# Tuning a minibinder against Caldimonas brevitalea glutathione peroxidase

The starting design is a 91-residue helical minibinder that rests its second and third helices against a long loop and the neighbouring strands of its target. That target is glutathione peroxidase from Caldimonas brevitalea, though the sequence may be only one domain of it.

Target: MPDRLSIDPKSPHHIAAVFQHEVAIRFNGKERFDVEEYCISEGWIRVPAGKTLDRKGKPLMIKLKGKVEASYK

Starting design: SELKELLRRLIELVKNNNGDDEQILEIIEIGQEVIDVMEGNEEFRDYADTFYDLIQGLAEIDPDKKKAKSKLLRKLEALARKILKKAEKQD

Computed backbone of the complex, before any changes:
Amino acid sequence: MPDRLSIDPKSPHHIAAVFQHEVAIRFNGKERFDVEEYCISEGWIRVPAGKTLDRKGKPLMIKLKGKVEASYK
Amino acid sequence: SELKELLRRLIELVKNNNGDDEQILEIIEIGQEVIDVMEGNEEFRDYADTFYDLIQGLAEIDPDKKKAKSKLLRKLEALARKILKKAEKQD
């Protein structure tokens, strides 16, 4: 698994080949299903901040610091 | 009332914040519930925009900026307490 990965096709961290498989992301030992970007070496995930929208009507994003693990399912 | 209970819960979460980003996420989630209730009530609707700005700031701030996070949390607590006082006067 890459050190940094984004689901956003416009991101320089988007790797299309990875998304040919199902991906499991764990944060602080718990699997999460809402991760839009992660970085293992820097130790963070970016997730929607609940149901809150930004001023453009897109999900408001929050970066959470912690232990990140990524694997293929 | 639902607004008072949400505000009391939010204030408690902010007071007991230990710097954990998942706690910040919980604060934001409760903060959005407060916003939704205030937007549906003419007496409180004018607070929703300012409350939102604080929630947005908490979500967007670099998690390593501990002092700036604490400042936003203190501002959020102060606003929540102001709104709670107003809500208690209506009862």
């Amino acid at each position: 698994m890459p050190d940094r990965l984004s689901i956003d096709p416009k991101s320089p961290h988007h790797i299309a080949a990875v998304f040919q498989h199902e991906v499991a992301i764990r944060f602080n030992g718990k699997e999460r299903f809402d991760v839009e970007e992660y970085c293992i070496s820097e130790g963070w995930i970016r997730v929607p901040a609940g149901k809150t929208l930004d001023r453009k009507g897109k999900p408001l994003m929050i970066k959470l610091k912690g232990k990140v693990e990524a694997s293929y399912k | 009332s639902e607004l008072k209970e949400l505000l009391r819960r939010l204030i408690e979460l902010v007071k007991n914040n230990n710097g954990d980003d998942e706690q910040i996420l919980e604060i934001i989630e409760i903060g959005q519930e407060v916003i939704d209730v205030m937007e549906g009530n003419e007496e409180f609707r004018d607070y929703a925009d300012t409350f939102y700005d604080l929630i947005q700031g908490l979500a967007e701030i670099d998690p390593d900026k501990k002092k700036a996070k604490s400042k936003l949390l203190r501002k959020l607590e102060a606003l929540a307490r102001k709104i709670l006082k107003k809500a208690e006067k209506q009862d």

On helix 2, binder residues D21, E22 and I24 meet the target's strands, while L25, E29, Q32 and D36 follow the target's loop from A49 to T52. Helix 3 continues along that loop, with binder D49, Y52 and D53 around target R55, and binder A59 and E60 against target L60. Just beyond it, binder P63 and D64 reach target K65.

All structures and outcomes here are computational predictions, and none comes from an assay. Each step makes one substitution in the current lead, the best design up to that point.

## Step 1: Q56E

Binder Q56, on helix 3, only grazes target R55 and L60. What does Q56E do to the binder's affinity for the target?

Prediction: Lowers it sharply.

No reliable bound arrangement emerges. Glutamate adds a negative charge with little change in shape, but the faint original contacts do not explain so large a loss. The starting design remains the current lead.

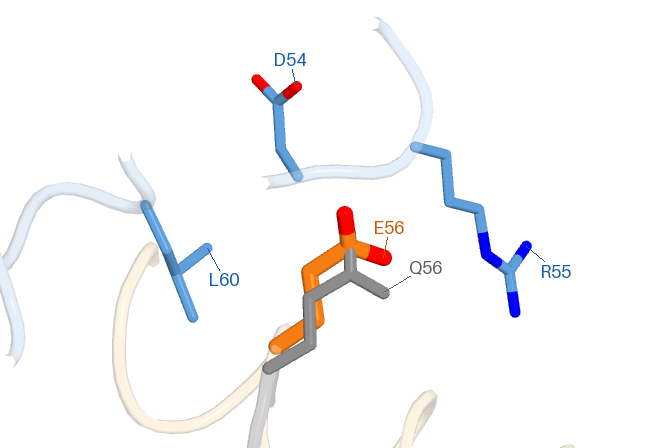
Q56E beside target D54, R55 and L60, with the old side chain in gray, the new one in orange and the target's residues in blue. In every panel, a dashed line is a polar contact in that particular model; the text goes by what most predictions agree on, which may be fewer bonds.

## Step 2: E60K

Binder E60, near the end of helix 3, lies against target L60. Does reversing its charge with E60K damage the interface?

Prediction: Yes, binding likely suffers.

The lysine still rests on target L60, but binder I24 loses its contact with target I62. A small shift in how the binder sits may be responsible, since the local contact does not account for the loss. The substitution is dropped.

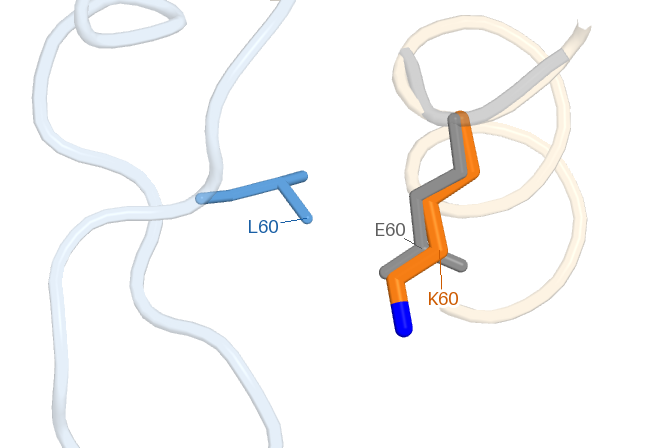
E60K with target L60.

## Step 3: D21A

Binder D21, early in helix 2, touches target L64 and hydrogen bonds to the backbone of target K65. Is D21A beneficial, detrimental or neutral?

Prediction: Strongly detrimental.

The binder can no longer be placed on the target with confidence. Alanine's methyl group cannot form a hydrogen bond, which suggests that the polar link to the target's strand helps anchor this end of the helix. The current lead is unchanged.

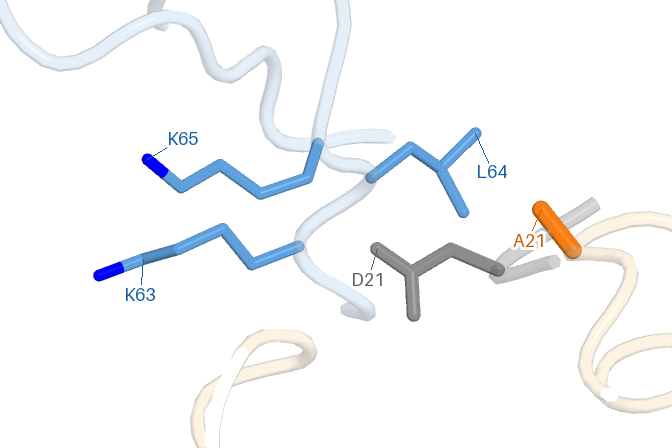
D21A near target K63, L64 and K65.

## Step 4: A59S

Binder A59, on helix 3, sets its methyl group against target L60. What does A59S do to affinity?

Prediction: Lowers it greatly.

The complex has no dependable predicted structure. Serine adds only a hydroxyl, but pulling that group out of water is costly unless it finds a partner, and this nonpolar contact may offer none. Alanine stays.

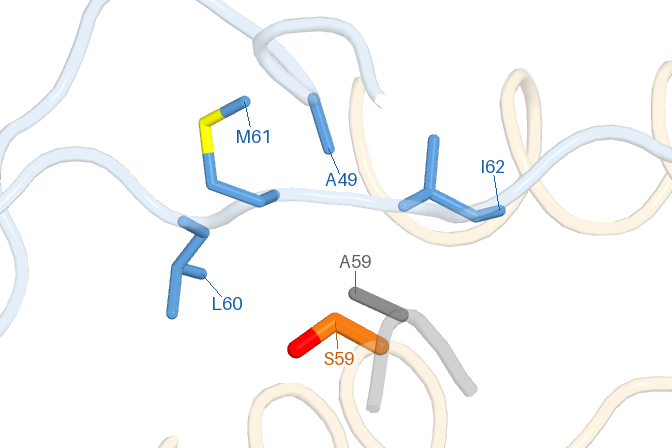
A59S among target A49, L60, M61 and I62.

## Step 5: D64W

Binder D64, in the loop after helix 3, forms a salt bridge with target K65. Would D64W harm the interface?

Prediction: No, binding likely holds.

The tryptophan lies against target W44 and K65, and binder D21 now touches K65 and takes over the salt bridge. However, binder K69 comes close to the like-charged target K65, and binder I24 loses target I62. These gains and losses plausibly cancel, and D64W is not carried forward.

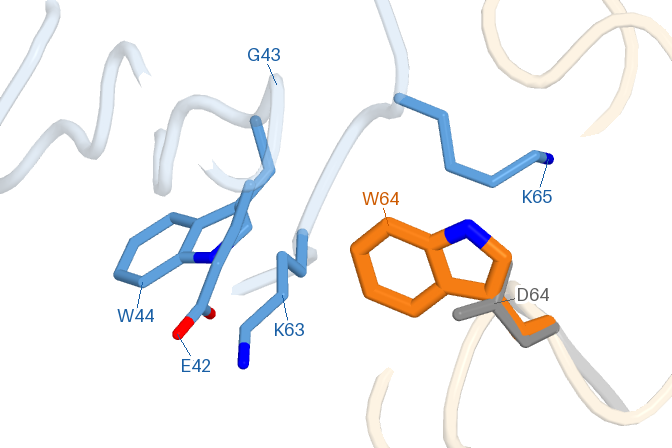
D64W with target E42, G43, W44, K63 and K65.

## Step 6: Y52A

Binder Y52, on helix 3, leans on target T52 and R55 and hydrogen bonds to the backbone of target L53. Which label fits Y52A: beneficial, detrimental or neutral?

Prediction: Detrimental, by a wide margin.

The binder finds no convincing position on the target. Alanine removes the ring and the hydroxyl together, probably costing both a broad contact surface and a hold on the loop's backbone. Tyrosine is kept.

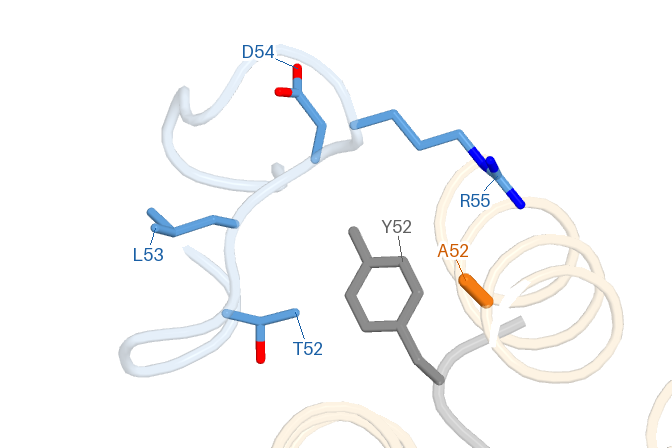
Y52A against target T52, L53, D54 and R55.

## Step 7: Y52Q

The same binder tyrosine, which spans target T52, L53 and R55, now becomes glutamine. How does Y52Q affect affinity?

Prediction: Lowers it sharply.

Again there is no trustworthy complex. Glutamine can hydrogen bond but lacks the reach and flat face of tyrosine, so polarity alone appears insufficient here. The starting design is still the current lead.

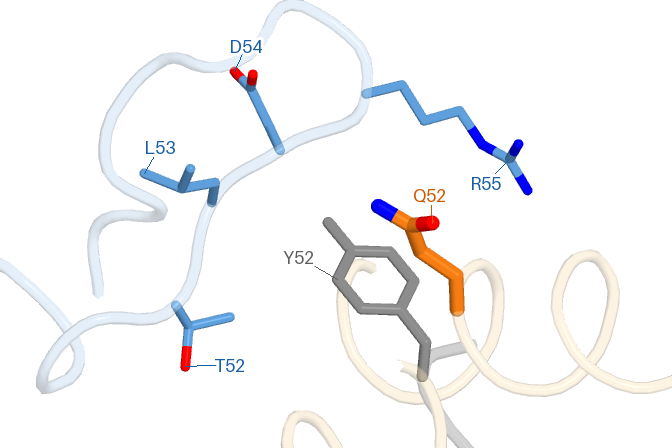
Y52Q against target T52, L53, D54 and R55.

## Step 8: I28F

Binder I28, midway along helix 2, makes light contact with target A49, T52 and I62. Does I28F damage the interface?

Prediction: Yes, binding likely suffers badly.

The bound arrangement becomes uncertain. Light contact need not mean spare room, and a rigid phenyl ring may crowd the target or disturb the binder's own helices. Isoleucine stays.

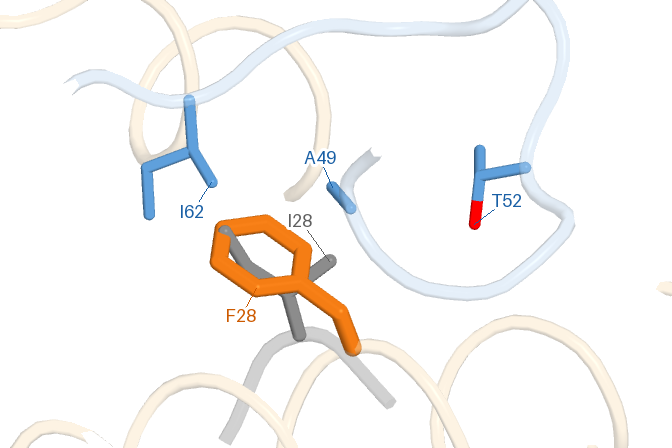
I28F facing target A49, T52 and I62.

## Step 9: D21I

Binder D21, which meets target L64 and the backbone of target K65, is exchanged for a branched, nonpolar residue. Would you call D21I beneficial, detrimental or neutral?

Prediction: Strongly detrimental.

No reliable placement is found. Isoleucine offers more nonpolar surface than alanine, yet both fare poorly, pointing to their shared inability to make a side-chain hydrogen bond. The substitution is discarded.

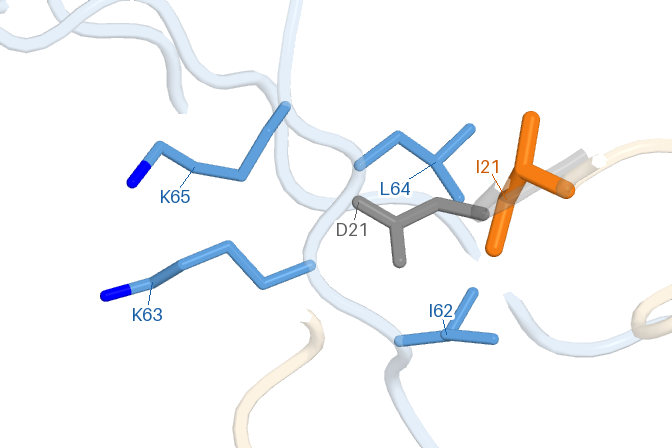
D21I beside target I62, K63, L64 and K65.

## Step 10: N17F

Binder N17, in the loop before helix 2, has no consistent contact with the target. What does N17F do to affinity?

Prediction: Raises it.

The phenylalanine makes no lasting target contact either, so the contacts do not explain the gain. It might influence how the binder's loop settles, but that is conjecture. The N17F design becomes the current lead.

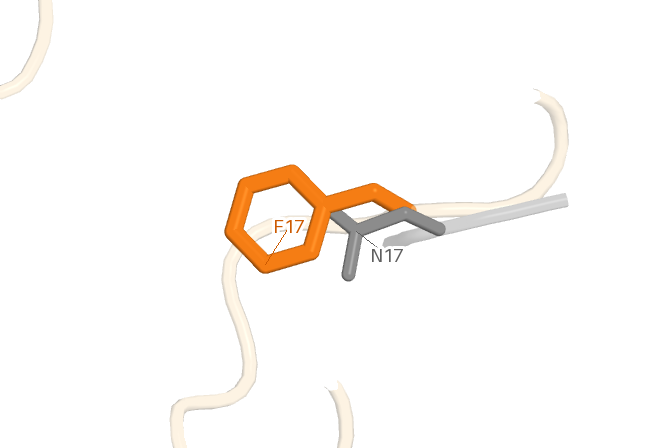
N17F, with no target residue near enough to be drawn.

## Step 11: Q56L

In the current lead, binder Q56 sits at the margin of contact with target R55 and L60. Is the interface damaged by Q56L?

Prediction: No, binding likely holds.

Leucine settles against target D54 and L60, and binder Y52 gains a hydrogen bond to the backbone of target R55. The added contact may be offset by placing a nonpolar group beside charged residues. Q56L is not adopted.

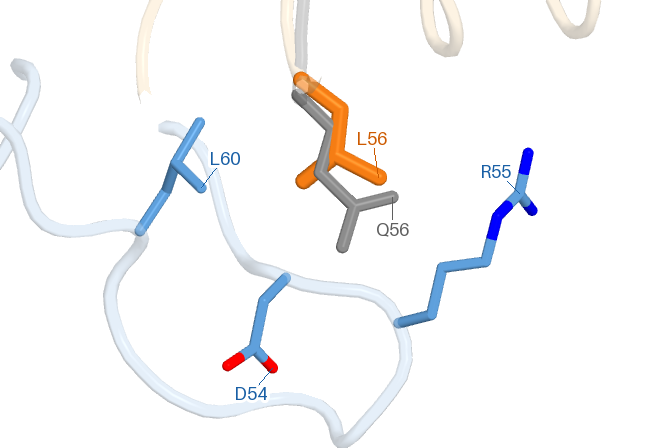
Q56L with target D54, R55 and L60.

## Step 12: D21S

Binder D21 still touches target L64 and hydrogen bonds to the backbone of target K65. Is D21S beneficial, detrimental or neutral?

Prediction: Beneficial.

Serine preserves both interactions, and binder L25 gains contact with target I62. Taken with alanine and isoleucine, this suggests that the position needs a hydrogen-bonding group but no charge, and the smaller serine may let helix 2 sit closer. N17F/D21S becomes the current lead.

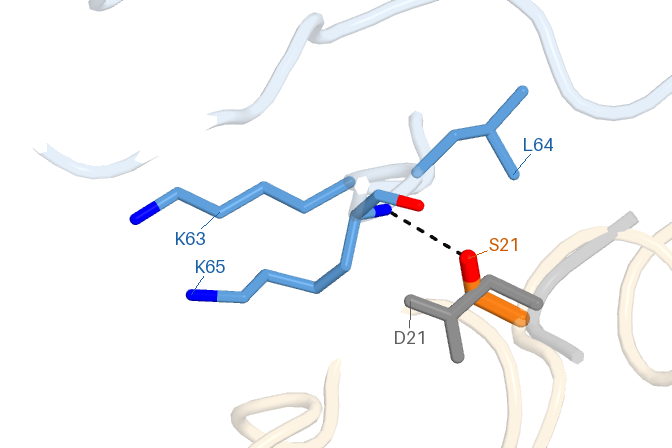
D21S near target K63, L64 and K65.

## Step 13: D36V

Binder D36, late in helix 2, forms a salt bridge with target K51. What happens to affinity with D36V?

Prediction: It falls steeply.

Valine makes no persistent target contact, and binder Q32 loses both its contact with target K51 and its hydrogen bond to target T52. The salt bridge probably holds this stretch of the target's loop where the glutamine can engage it. Aspartate is retained.

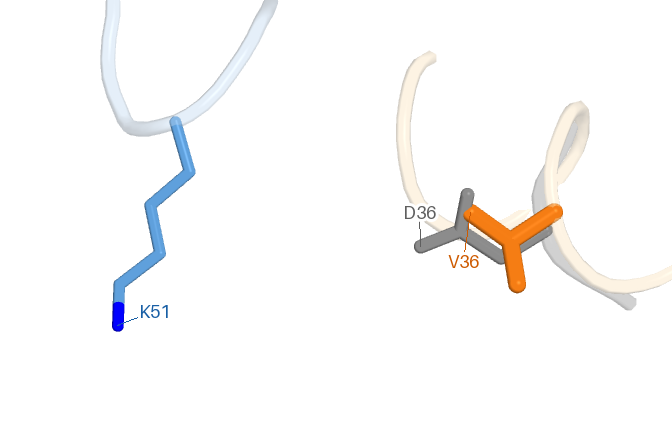
D36V with target K51.

## Step 14: Q56E

In the N17F/D21S design, binder Q56 hydrogen bonds to target R55. Does Q56E damage the interface in this setting?

Prediction: No, binding likely holds.

Glutamate forms a salt bridge with target R55, while binder L25 loses target I62, possibly an even trade. The same substitution is predicted to be very costly in the starting design, so its effect seems to depend on the rest of the binder. The current lead keeps glutamine.

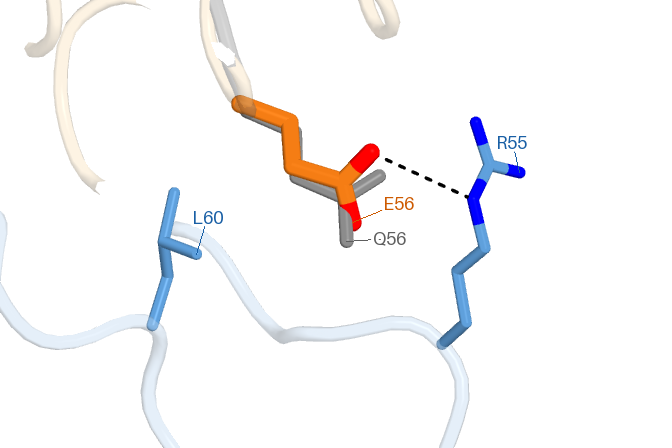
Q56E beside target R55 and L60.

## Step 15: Q32S

Binder Q32, on helix 2, lies along target K51 and T52 and hydrogen bonds to the latter. Which describes Q32S: beneficial, detrimental or neutral?

Prediction: Strongly detrimental.

Serine only brushes target T52, and the salt bridge between binder D36 and target K51 disappears. Serine is probably too short to reach the loop properly. Binder Q32 and D36 appear to work as a pair, since replacing either costs the other its contacts. Glutamine stays.

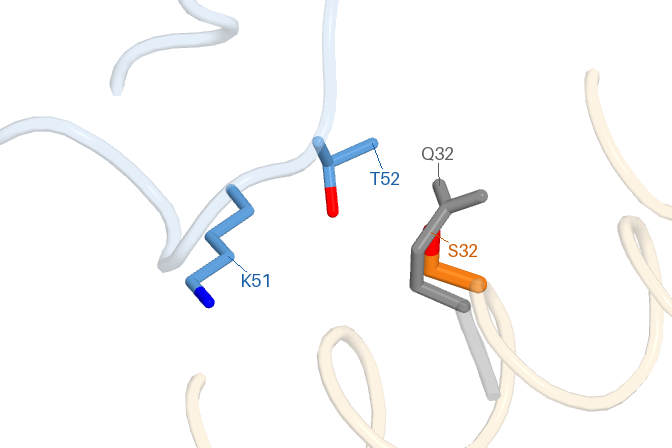
Q32S facing target K51 and T52.

## Step 16: E60K

Binder E60 rests on target L60 in the current lead, as it does in the starting design. Would E60K harm this interface?

Prediction: No, binding likely holds.

The lysine only skims target L60, while binder Y52 gains a hydrogen bond to the backbone of target R55. This time binder I24 keeps its contact with target I62, which may be why the charge reversal is tolerated. With no clear gain, it is left out.

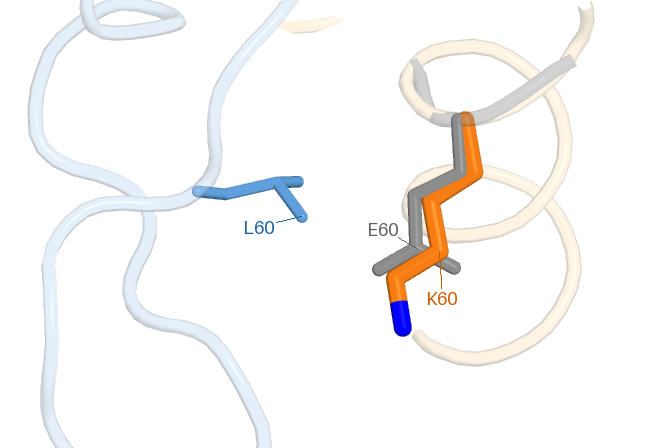
E60K next to target L60.

## The final design: N17F/D21S

The best design overall carries N17F/D21S and is predicted to bind better than the starting design.

Final design: SELKELLRRLIELVKNFNGDSEQILEIIEIGQEVIDVMEGNEEFRDYADTFYDLIQGLAEIDPDKKKAKSKLLRKLEALARKILKKAEKQD

Its interface is modelled with confidence and preserves most of the original contacts. Binder L25 now touches target I62 and L64 as well as A49, binder I28 rests on target A49, and binder Q56 hydrogen bonds to target R55. The salt bridge from binder D49 to that arginine no longer appears.

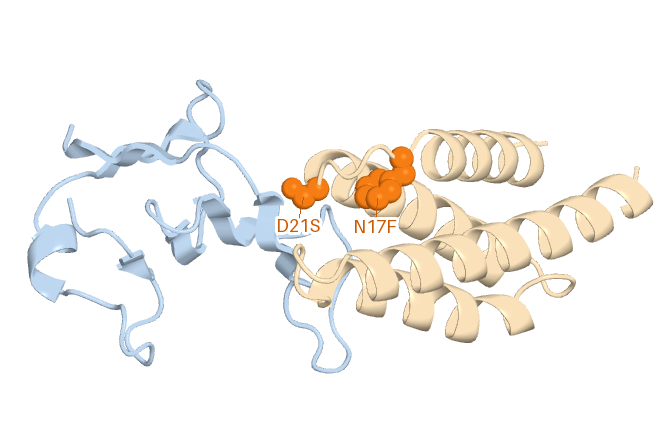
The whole final complex, with the target in pale blue, the binder in pale orange and the side chains changed by N17F/D21S as orange spheres.

## What this target wants from a binder

Along the target's strands, the predictions favor a small hydrogen-bonding residue at binder position 21 to meet the backbone of target K65, with serine the best of those tried. Nearby, binder I24, L25 and I28 form an aliphatic surface over target A49, I62 and L64.

Along the target's loop, they favor a long polar glutamine at binder position 32 paired with an acidic residue at 36, together engaging target K51 and T52. They also favor tyrosine at binder position 52 across target T52, L53 and R55, and a small nonpolar alanine at 59 against target L60.

Binder positions 56, 60 and 64 allow more variety without a predicted gain, although Q56E and E60K are tolerated in the N17F/D21S design and costly in the starting one. Phenylalanine is favored at binder position 17 for reasons the contacts leave open.

The binder substitutions that the predictions advise against are nonpolar residues at 21 or 36, an aromatic ring at 28, shorter side chains at 32 or 52, and a hydroxyl at 59.